How does a binder grip a surface where acidic side chains sit beside oily leucines and exposed backbone? That is the problem this site on a winged helix-turn-helix DNA-binding protein from Deinococcus yavapaiensis poses for a nanobody.

Target: MGWYSKEIVNDTLIYEQDQEVLHAIQLQGNATVAALAAHLGLPVLSVRASVNRLLVRGHIRGHKISDVRVEYHSA

Starting nanobody: QVQLQESGGGLVQAGGSLRLSCAASGITSSNYPMAWYRQTPGKQRERIAIIYSDGSALYVDSVKGRFTISRDDAKNTMYLQMNSLIPEDTAVYYCNLRRATGDIEFDFWGRGTQVTVSS

Predicted starting complex, target first:
């Protein structure tokens, strides 16, 4: 098959990274985006996008640690 | 330079077991997430299991309870124990190591090992 093939988009495939992020938060109890990115081996911006989606959907909550740091934990 | 080499593939009857190995060199693999992917002809490569530096793991539903990912830090090697194999598990299995530096994600891949499950 070629470089471009039509993929049947699966909702699970679209959010696979979000499941990794959520799982890491659940195991660690709380974490910053930086710590999650290091653990997951993913770019910080990608993990921030996952965290934003998880927050909007109510799977996690943020707690402000300092003016520049927020930790996230499961809801 | 990072190299990943898979072994342990082969032909097995349905209901059987195989253990795949992925030996890493050029990197301390326990510091990074490592994963097993598989691919059948005409389909996209699918991640079936991933293990993180703390030993935690995630599996896709189709292999949960049958496959176990693990690693041996002393040997710099990751494993996939595959039990209760079915013909649908027939694929080329690839080892993957994932890292990120800043905004850039780096993936390293092995060459793959064929697993064939006969009915």
């Amino acid at each position: 098959m070629g470089w471009y093939s039509k993929e049947i988009v699966n909702d699970t495939l679209i959010y696979e990274q979000d499941q990794e992020v959520l799982h890491a938060i659940q195991l660690q109890g709380n974490a910053t985006v930086a710590a999650l990115a290091a653990h997951l081996g993913l770019p910080v911006l990608s993990v921030r996008a996952s965290v934003n989606r998880l927050l909007v959907r109510g799977h996690i909550r943020g707690h402000k640690i300092s003016d520049v740091r927020v930790e996230y934990h499961s809801a | 330079q990072v190299q990943l080499q898979e072994s342990g593939g082969g032909l097995v009857q349905a209901g059987g077991s195989l253990r795949l190995s992925c030996a890493a060199s050029g990197i301390t693999s326990s510091n990074y997430p490592m994963a097993w992917y598989r691919q059948t002809p005409g389909k996209q490569r699918e991640r079936i299991a991933i293990i993180y530096s703390d030993g935690s793991a995630l599996y896709v539903d189709s292999v949960k309870g049958r496959f176990t990912i693990s690693r041996d830090d002393a040997k710099n090697t990751m494993y996939l124990q595959m039990n209760s194999l079915i013909p649908e598990d027939t694929a080329v299995y690839y080892c993957n190591l994932r890292r990120a530096t800043g905004d850039i994600e780096f993936d390293f891949w092995g060459r793959g090992t064929q697993v064939t499950v006969s009915s």

All structures and binding effects here are computed, not measured, and may be mistaken. Numbering runs sequentially along each chain, not by an antibody scheme, and residues are the nanobody's unless marked as the target's. Each round mutates the template, the best design so far.

## Round 1

Is tyrosine in place of Leu58, with phenylalanine in place of Arg98, a gain, a loss or neutral?

A predicted loss, with no reliable docking. In the template, CDR2's Leu58 rests against target Glu20 and His23. CDR3's Arg98 forms a salt bridge with target Glu20 and a hydrogen bond to target Leu40's backbone, neither of which phenylalanine can make.

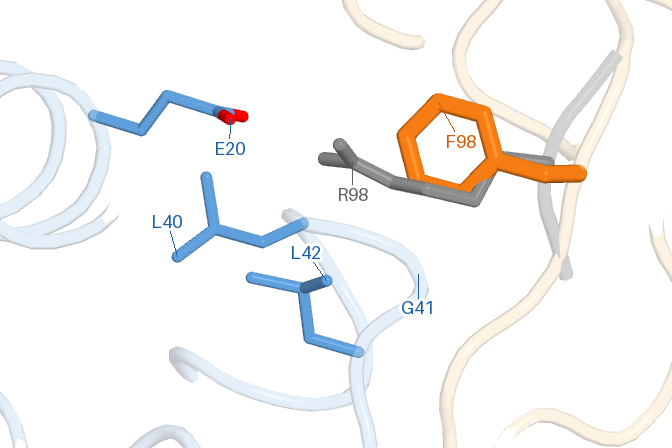
Phenylalanine (orange) in place of Arg98 (gray), overlaid near target Glu20, Leu40 and Leu42 (blue). The close-ups each come from a single predicted structure, whose polar contacts are dashed; the text goes by what most predictions agree on, which may be fewer bonds.

## Round 2

Are asparagine in place of Asp103 and alanine in place of Glu105 harmful or helpful?

Helpful, in the model, and both CDR3 mutations enter the template. Asp103 only grazes the target, whereas Asn103 hydrogen-bonds to the backbone of target Val44 and Leu45. Gly102 adds a backbone bond to that valine, and position 105 stays against target Pro43. The new bonds may contribute.

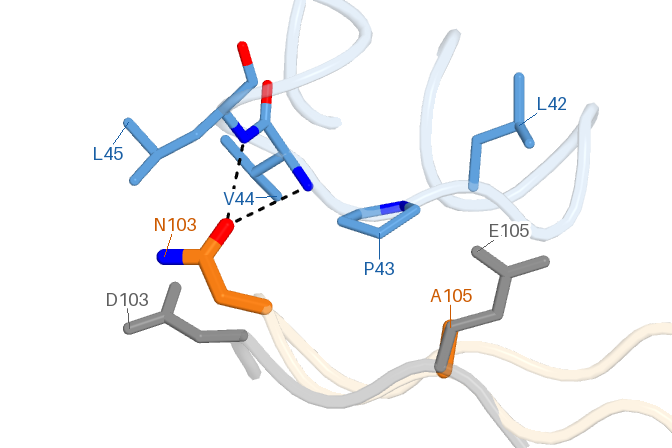
Asparagine in place of Asp103 and alanine in place of Glu105, near target Pro43, Val44 and Leu45.

## Round 3

Would skipping valine in place of Pro33, with aspartate in place of Asn103, mean missing a better binder?

No, predicted binding falls sharply, and placement becomes uncertain. CDR1's Pro33 normally nestles against target Leu40 and Gly41. Disturbing that fit, or Asn103's hydrogen bonds, could be responsible.

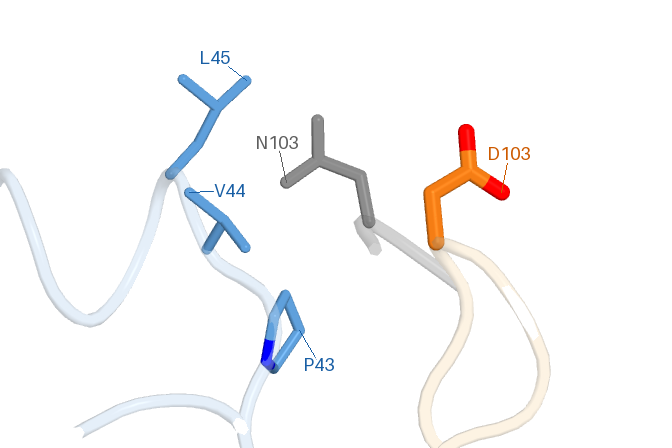
Aspartate in place of Asn103, overlaid near target Pro43, Val44 and Leu45.

## Round 4

Do valine in place of Thr101 and asparagine in place of Asp107 favor or disfavor binding?

They favor it, by prediction, and both are carried forward. Neither original CDR3 residue has a steady contact, and afterward only Asn107 brushes target Trp3. The hydrogen bonds from round 2 disappear, so the contacts do not explain the gain.

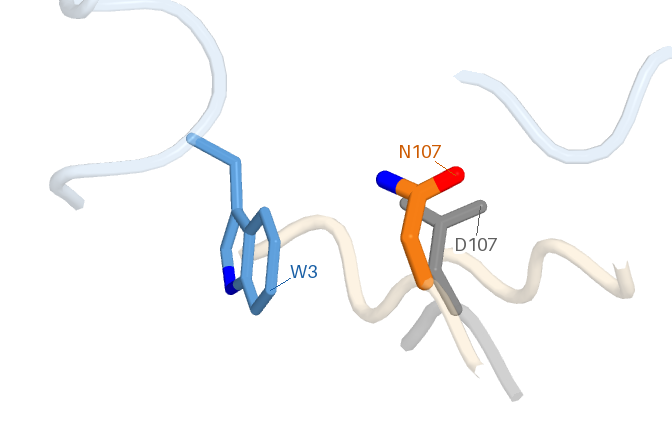
Asparagine in place of Asp107, near target Trp3.

## Round 5

True or false: phenylalanine in place of Leu58, with isoleucine in place of Ala100, leaves binding about equal?

False; computed binding is far worse, with no dependable arrangement. CDR3's Ala100 lies against target Leu42 and Pro43, and Leu58 against target Glu20 and His23. Either spot may lack room for more bulk.

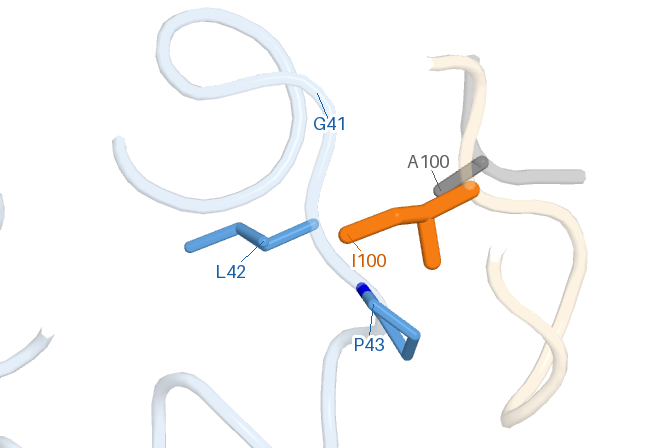
Isoleucine in place of Ala100, overlaid near target Gly41, Leu42 and Pro43.

## Round 6

Does leucine in place of Tyr52, with asparagine in place of Ala100, improve binding, or is it a liability?

It is a severe predicted liability, leaving the docking unresolved. CDR2's Tyr52 hydrogen-bonds to target Glu20 while leaning on target His39 and Leu40. Leucine cannot make that bond, and asparagine brings polarity to Ala100's oily neighborhood.

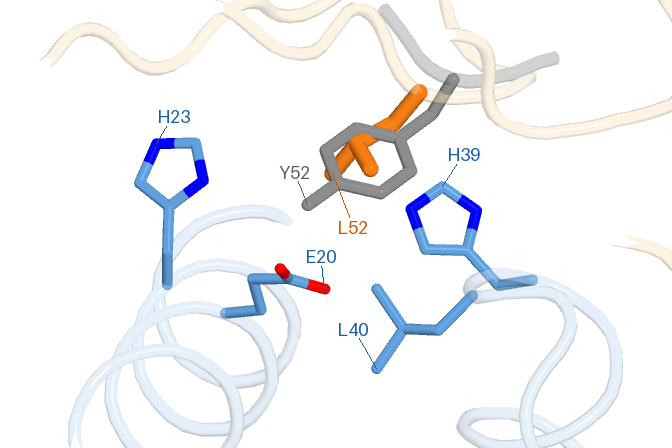
Leucine in place of Tyr52, near target Glu20, His39 and Leu40.

## Round 7

Gain, loss or neutral: tryptophan in place of Pro33, with serine in place of Gly102?

A large modelled loss, without a trustworthy complex. Gly102 only skims target Pro43, so tryptophan crowding target Leu40 and Gly41 is plausible, though glycine's flexibility could also matter.

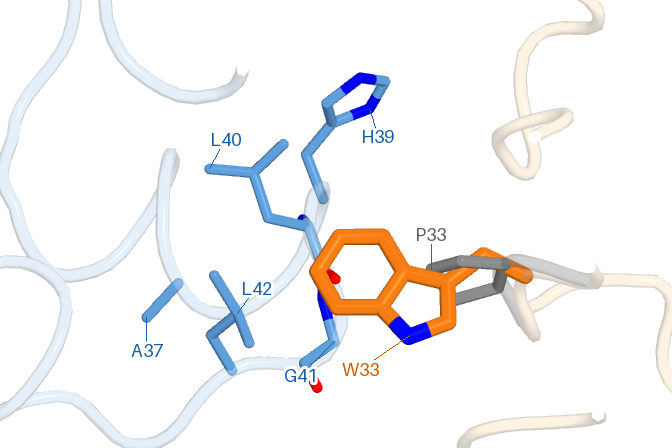
Tryptophan in place of Pro33, overlaid near target His39, Leu40 and Gly41.

## Round 8

Do methionine in place of Tyr52 and serine in place of Arg99 help or harm the complex?

They are expected to harm it greatly, and no clear placement emerges. Arg99 hardly reaches target Gly41, so losing tyrosine's ring and hydroxyl seems the likelier cause.

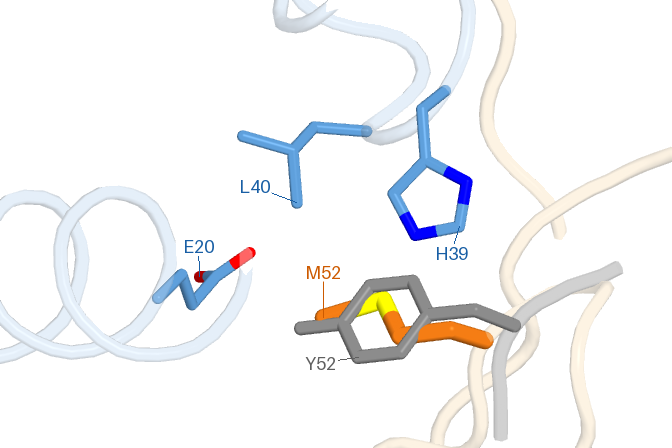
Methionine in place of Tyr52, near target Glu20, His39 and Leu40.

## Round 9

Would dropping serine in place of Asp54, with aspartate in place of Asn103, forfeit a better binder?

No, predicted binding is about the same, and the template stands. Position 54 in CDR2 loosens against target His39, position 103 against target Leu45, and Pro33 leaves target Leu40. Framework Arg47 gains contact with target Glu16, perhaps compensating.

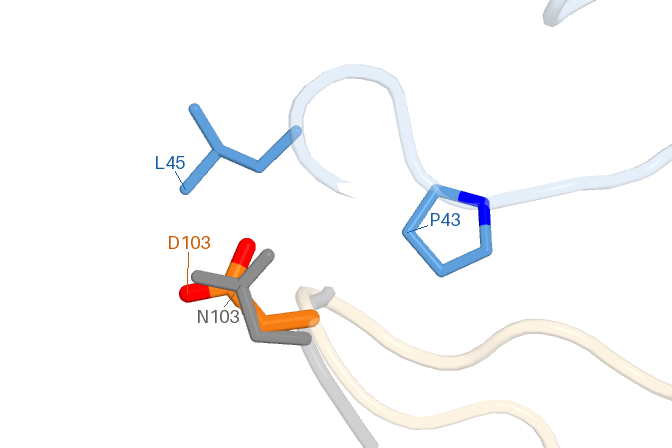
Aspartate in place of Asn103, overlaid near target Pro43 and Leu45.

## Round 10

Is binding favored or disfavored by aspartate in place of Asn103 and threonine in place of Ala105?

Neither, in the computation, so the template is unchanged. Contacts with target Leu45 and Pro43, respectively, fade to glancing ones, suggesting that they contribute little here.

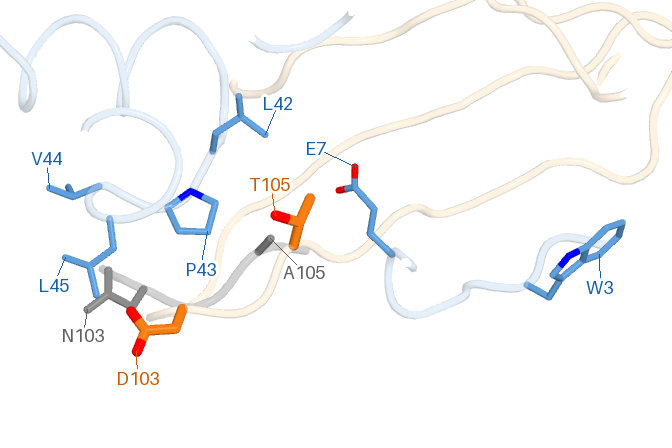
Aspartate in place of Asn103 and threonine in place of Ala105, near target Glu7, Pro43 and Leu45.

## Round 11

Is it true that isoleucine in place of Leu58, with histidine in place of Asn107, makes little difference?

No; the variant is predicted to bind better and becomes the template. Ile58 keeps leucine's contacts. Where Asn107 brushes target Trp3, His107 pairs backbones with target Ser5 and hydrogen-bonds to target Glu7. Ala105 pairs backbones with that glutamate, and Ile104 meets target Lys6. This hold on the target's strand may outweigh Asn103's lost packing against target Leu45.

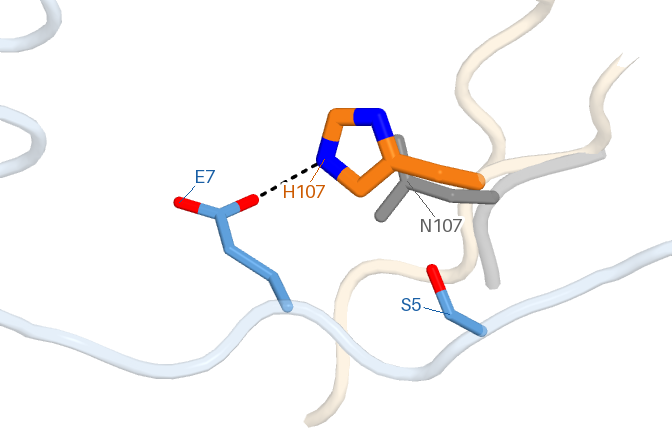
Histidine in place of Asn107, overlaid near target Ser5 and Glu7.

## Round 12

Is leucine in place of Pro33, with methionine in place of Asn103, an improvement or a liability?

A major liability, as modelled. Leu33 keeps target Leu40 but loses target Gly41, while position 103 remains peripheral. Despite new contacts elsewhere, Arg47, Tyr52 and Ile58 each lose an interaction with target Glu20, which probably explains the decline.

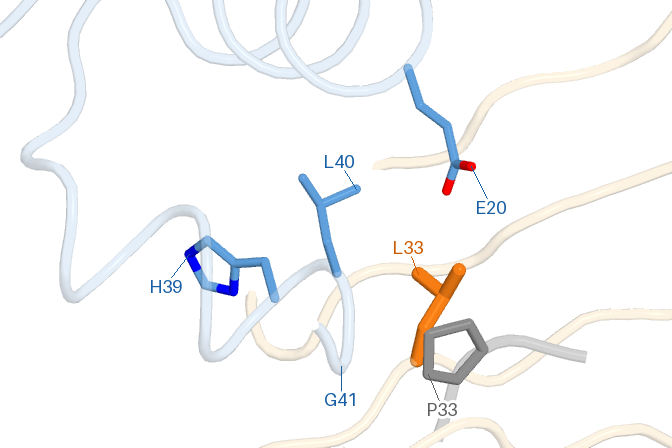
Leucine in place of Pro33, near target Glu20, Leu40 and Gly41.

## Round 13

Does tryptophan in place of Pro33, with lysine in place of Tyr52, count as gain, loss or neutral?

A heavy predicted loss, with no convincing fit. Both original residues press against target Leu40, where a bulky ring and a flexible, charged chain may be poor substitutes.

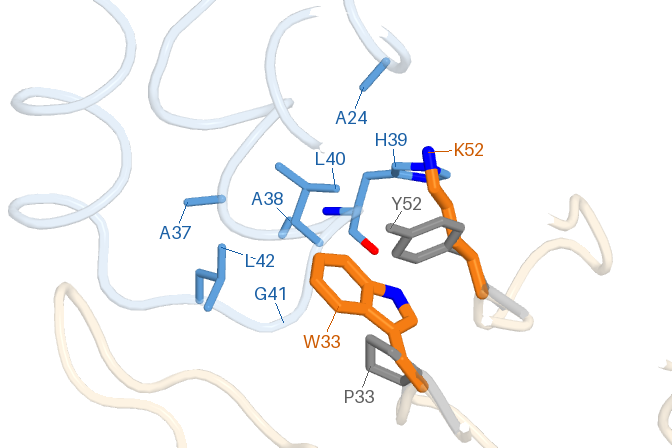
Tryptophan in place of Pro33 and lysine in place of Tyr52, overlaid near target His39, Leu40 and Gly41.

## Round 14

Harmful or helpful: valine in place of Ile50, with asparagine in place of Tyr52?

Very harmful, by prediction, and the docking is unreliable. CDR2's Ile50 only grazes target Glu20. Asparagine can donate hydrogen bonds but is probably too short to reach that glutamate as tyrosine does.

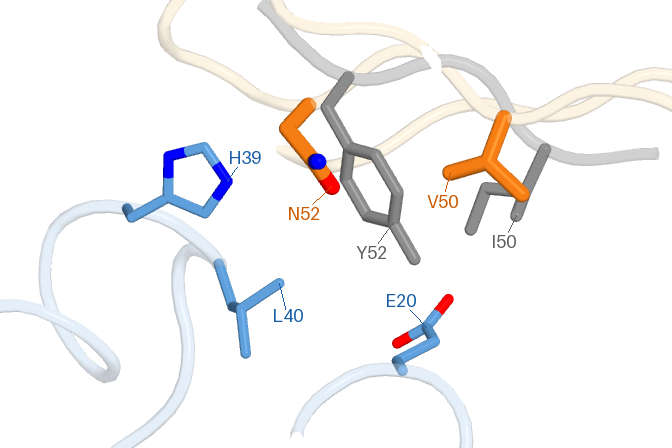
Valine in place of Ile50 and asparagine in place of Tyr52, near target Glu20, His39 and Leu40.

## Round 15

Would omitting glutamate in place of Ala105, with leucine in place of Phe106, mean overlooking a better binder?

Yes, predicted binding improves, and both join the template. The nanobody shifts. Position 105 trades target Glu7 for hydrogen bonds to target Thr12 and packing against target Leu42 and Pro43, despite the like charge of nearby target Asp11. Position 106 leaves target Tyr4 and Lys6, and His107 loses its earlier hydrogen bonds, but Leu4 now bonds to target Ser5 and Arg98 to target Thr12. Round 2 removes this same glutamate, so its value seems to depend on context.

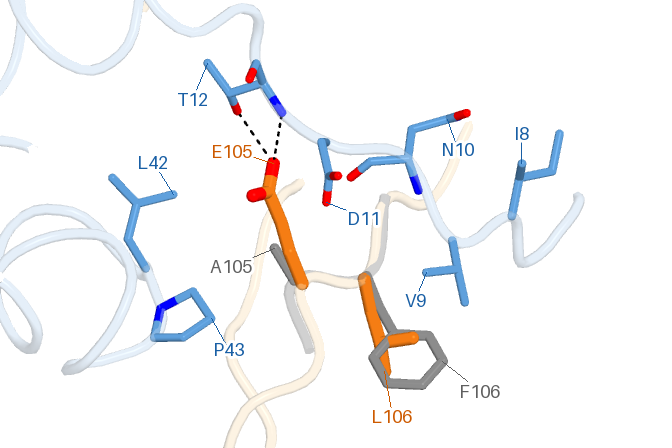
Glutamate in place of Ala105 and leucine in place of Phe106, overlaid near target Val9, Asp11, Thr12 and Pro43.

## Round 16

Does lysine in place of Tyr52, with threonine in place of Arg98, favor or disfavor binding?

It strongly disfavors binding in the model, which finds no secure placement. Both original side chains bond to target Glu20, and lysine's positive charge apparently cannot replace them.

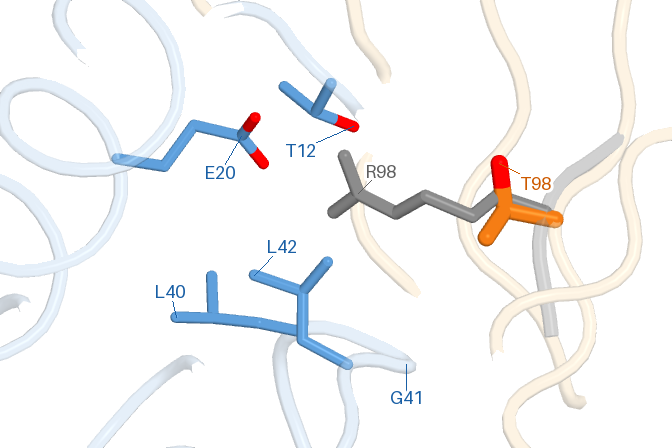
Threonine in place of Arg98, overlaid near target Thr12, Glu20 and Leu40.

## Round 17

True or false: a variant with lysine in place of Ile50 and tryptophan in place of Ala100 roughly matches the template?

False; expected binding is far worse, and the complex is ill-defined. Tryptophan may overfill alanine's space against target Leu42 and Pro43, while lysine adds charge where isoleucine scarcely meets the target.

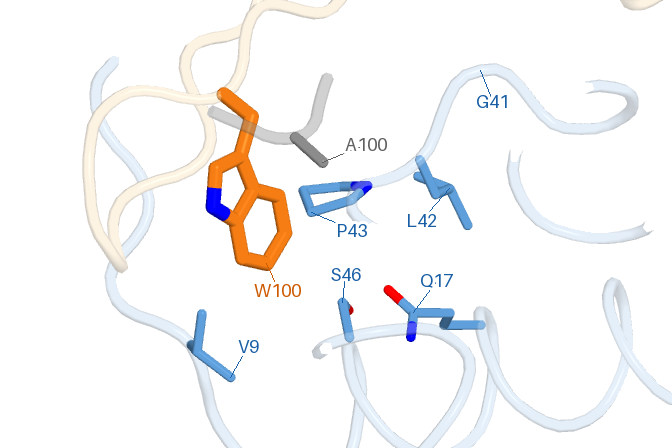
Tryptophan in place of Ala100, near target Gly41, Leu42 and Pro43.

## What does this target want?

The best design comes from round 15 and is predicted to bind far better than the start: QVQLQESGGGLVQAGGSLRLSCAASGITSSNYPMAWYRQTPGKQRERIAIIYSDGSAIYVDSVKGRFTISRDDAKNTMYLQMNSLIPEDTAVYYCNLRRAVGNIELHFWGRGTQVTVSS

It carries Ile58, Val101, Asn103, Leu106 and His107, with Glu105 restored.

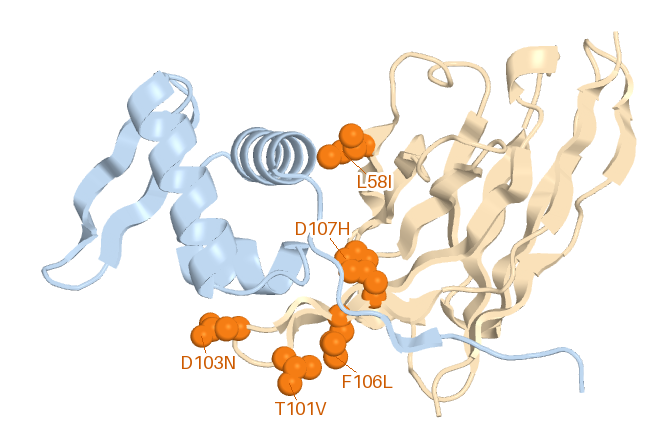
The final complex, with the target pale blue, the nanobody pale orange and side chains that differ from the start as orange spheres.

Because mutations always come in pairs, individual roles are inferred. The predictions favor a core around target Glu20: positive Arg47 and Arg98, the ring and hydroxyl of Tyr52, and an aliphatic residue at 58. Compact Pro33 and Ala100 suit the target's stretch from Leu40 to Pro43.

The later part of CDR3 is more adaptable. Position 103 accepts asparagine or aspartate, while the favored arrangement has Glu105 hydrogen-bonding to target Thr12 and His107 to the backbone of target Ile8 and Asn10. The predictions argue against enlarging positions 33 or 100, putting an aromatic ring at 58, or replacing Tyr52 or Arg98.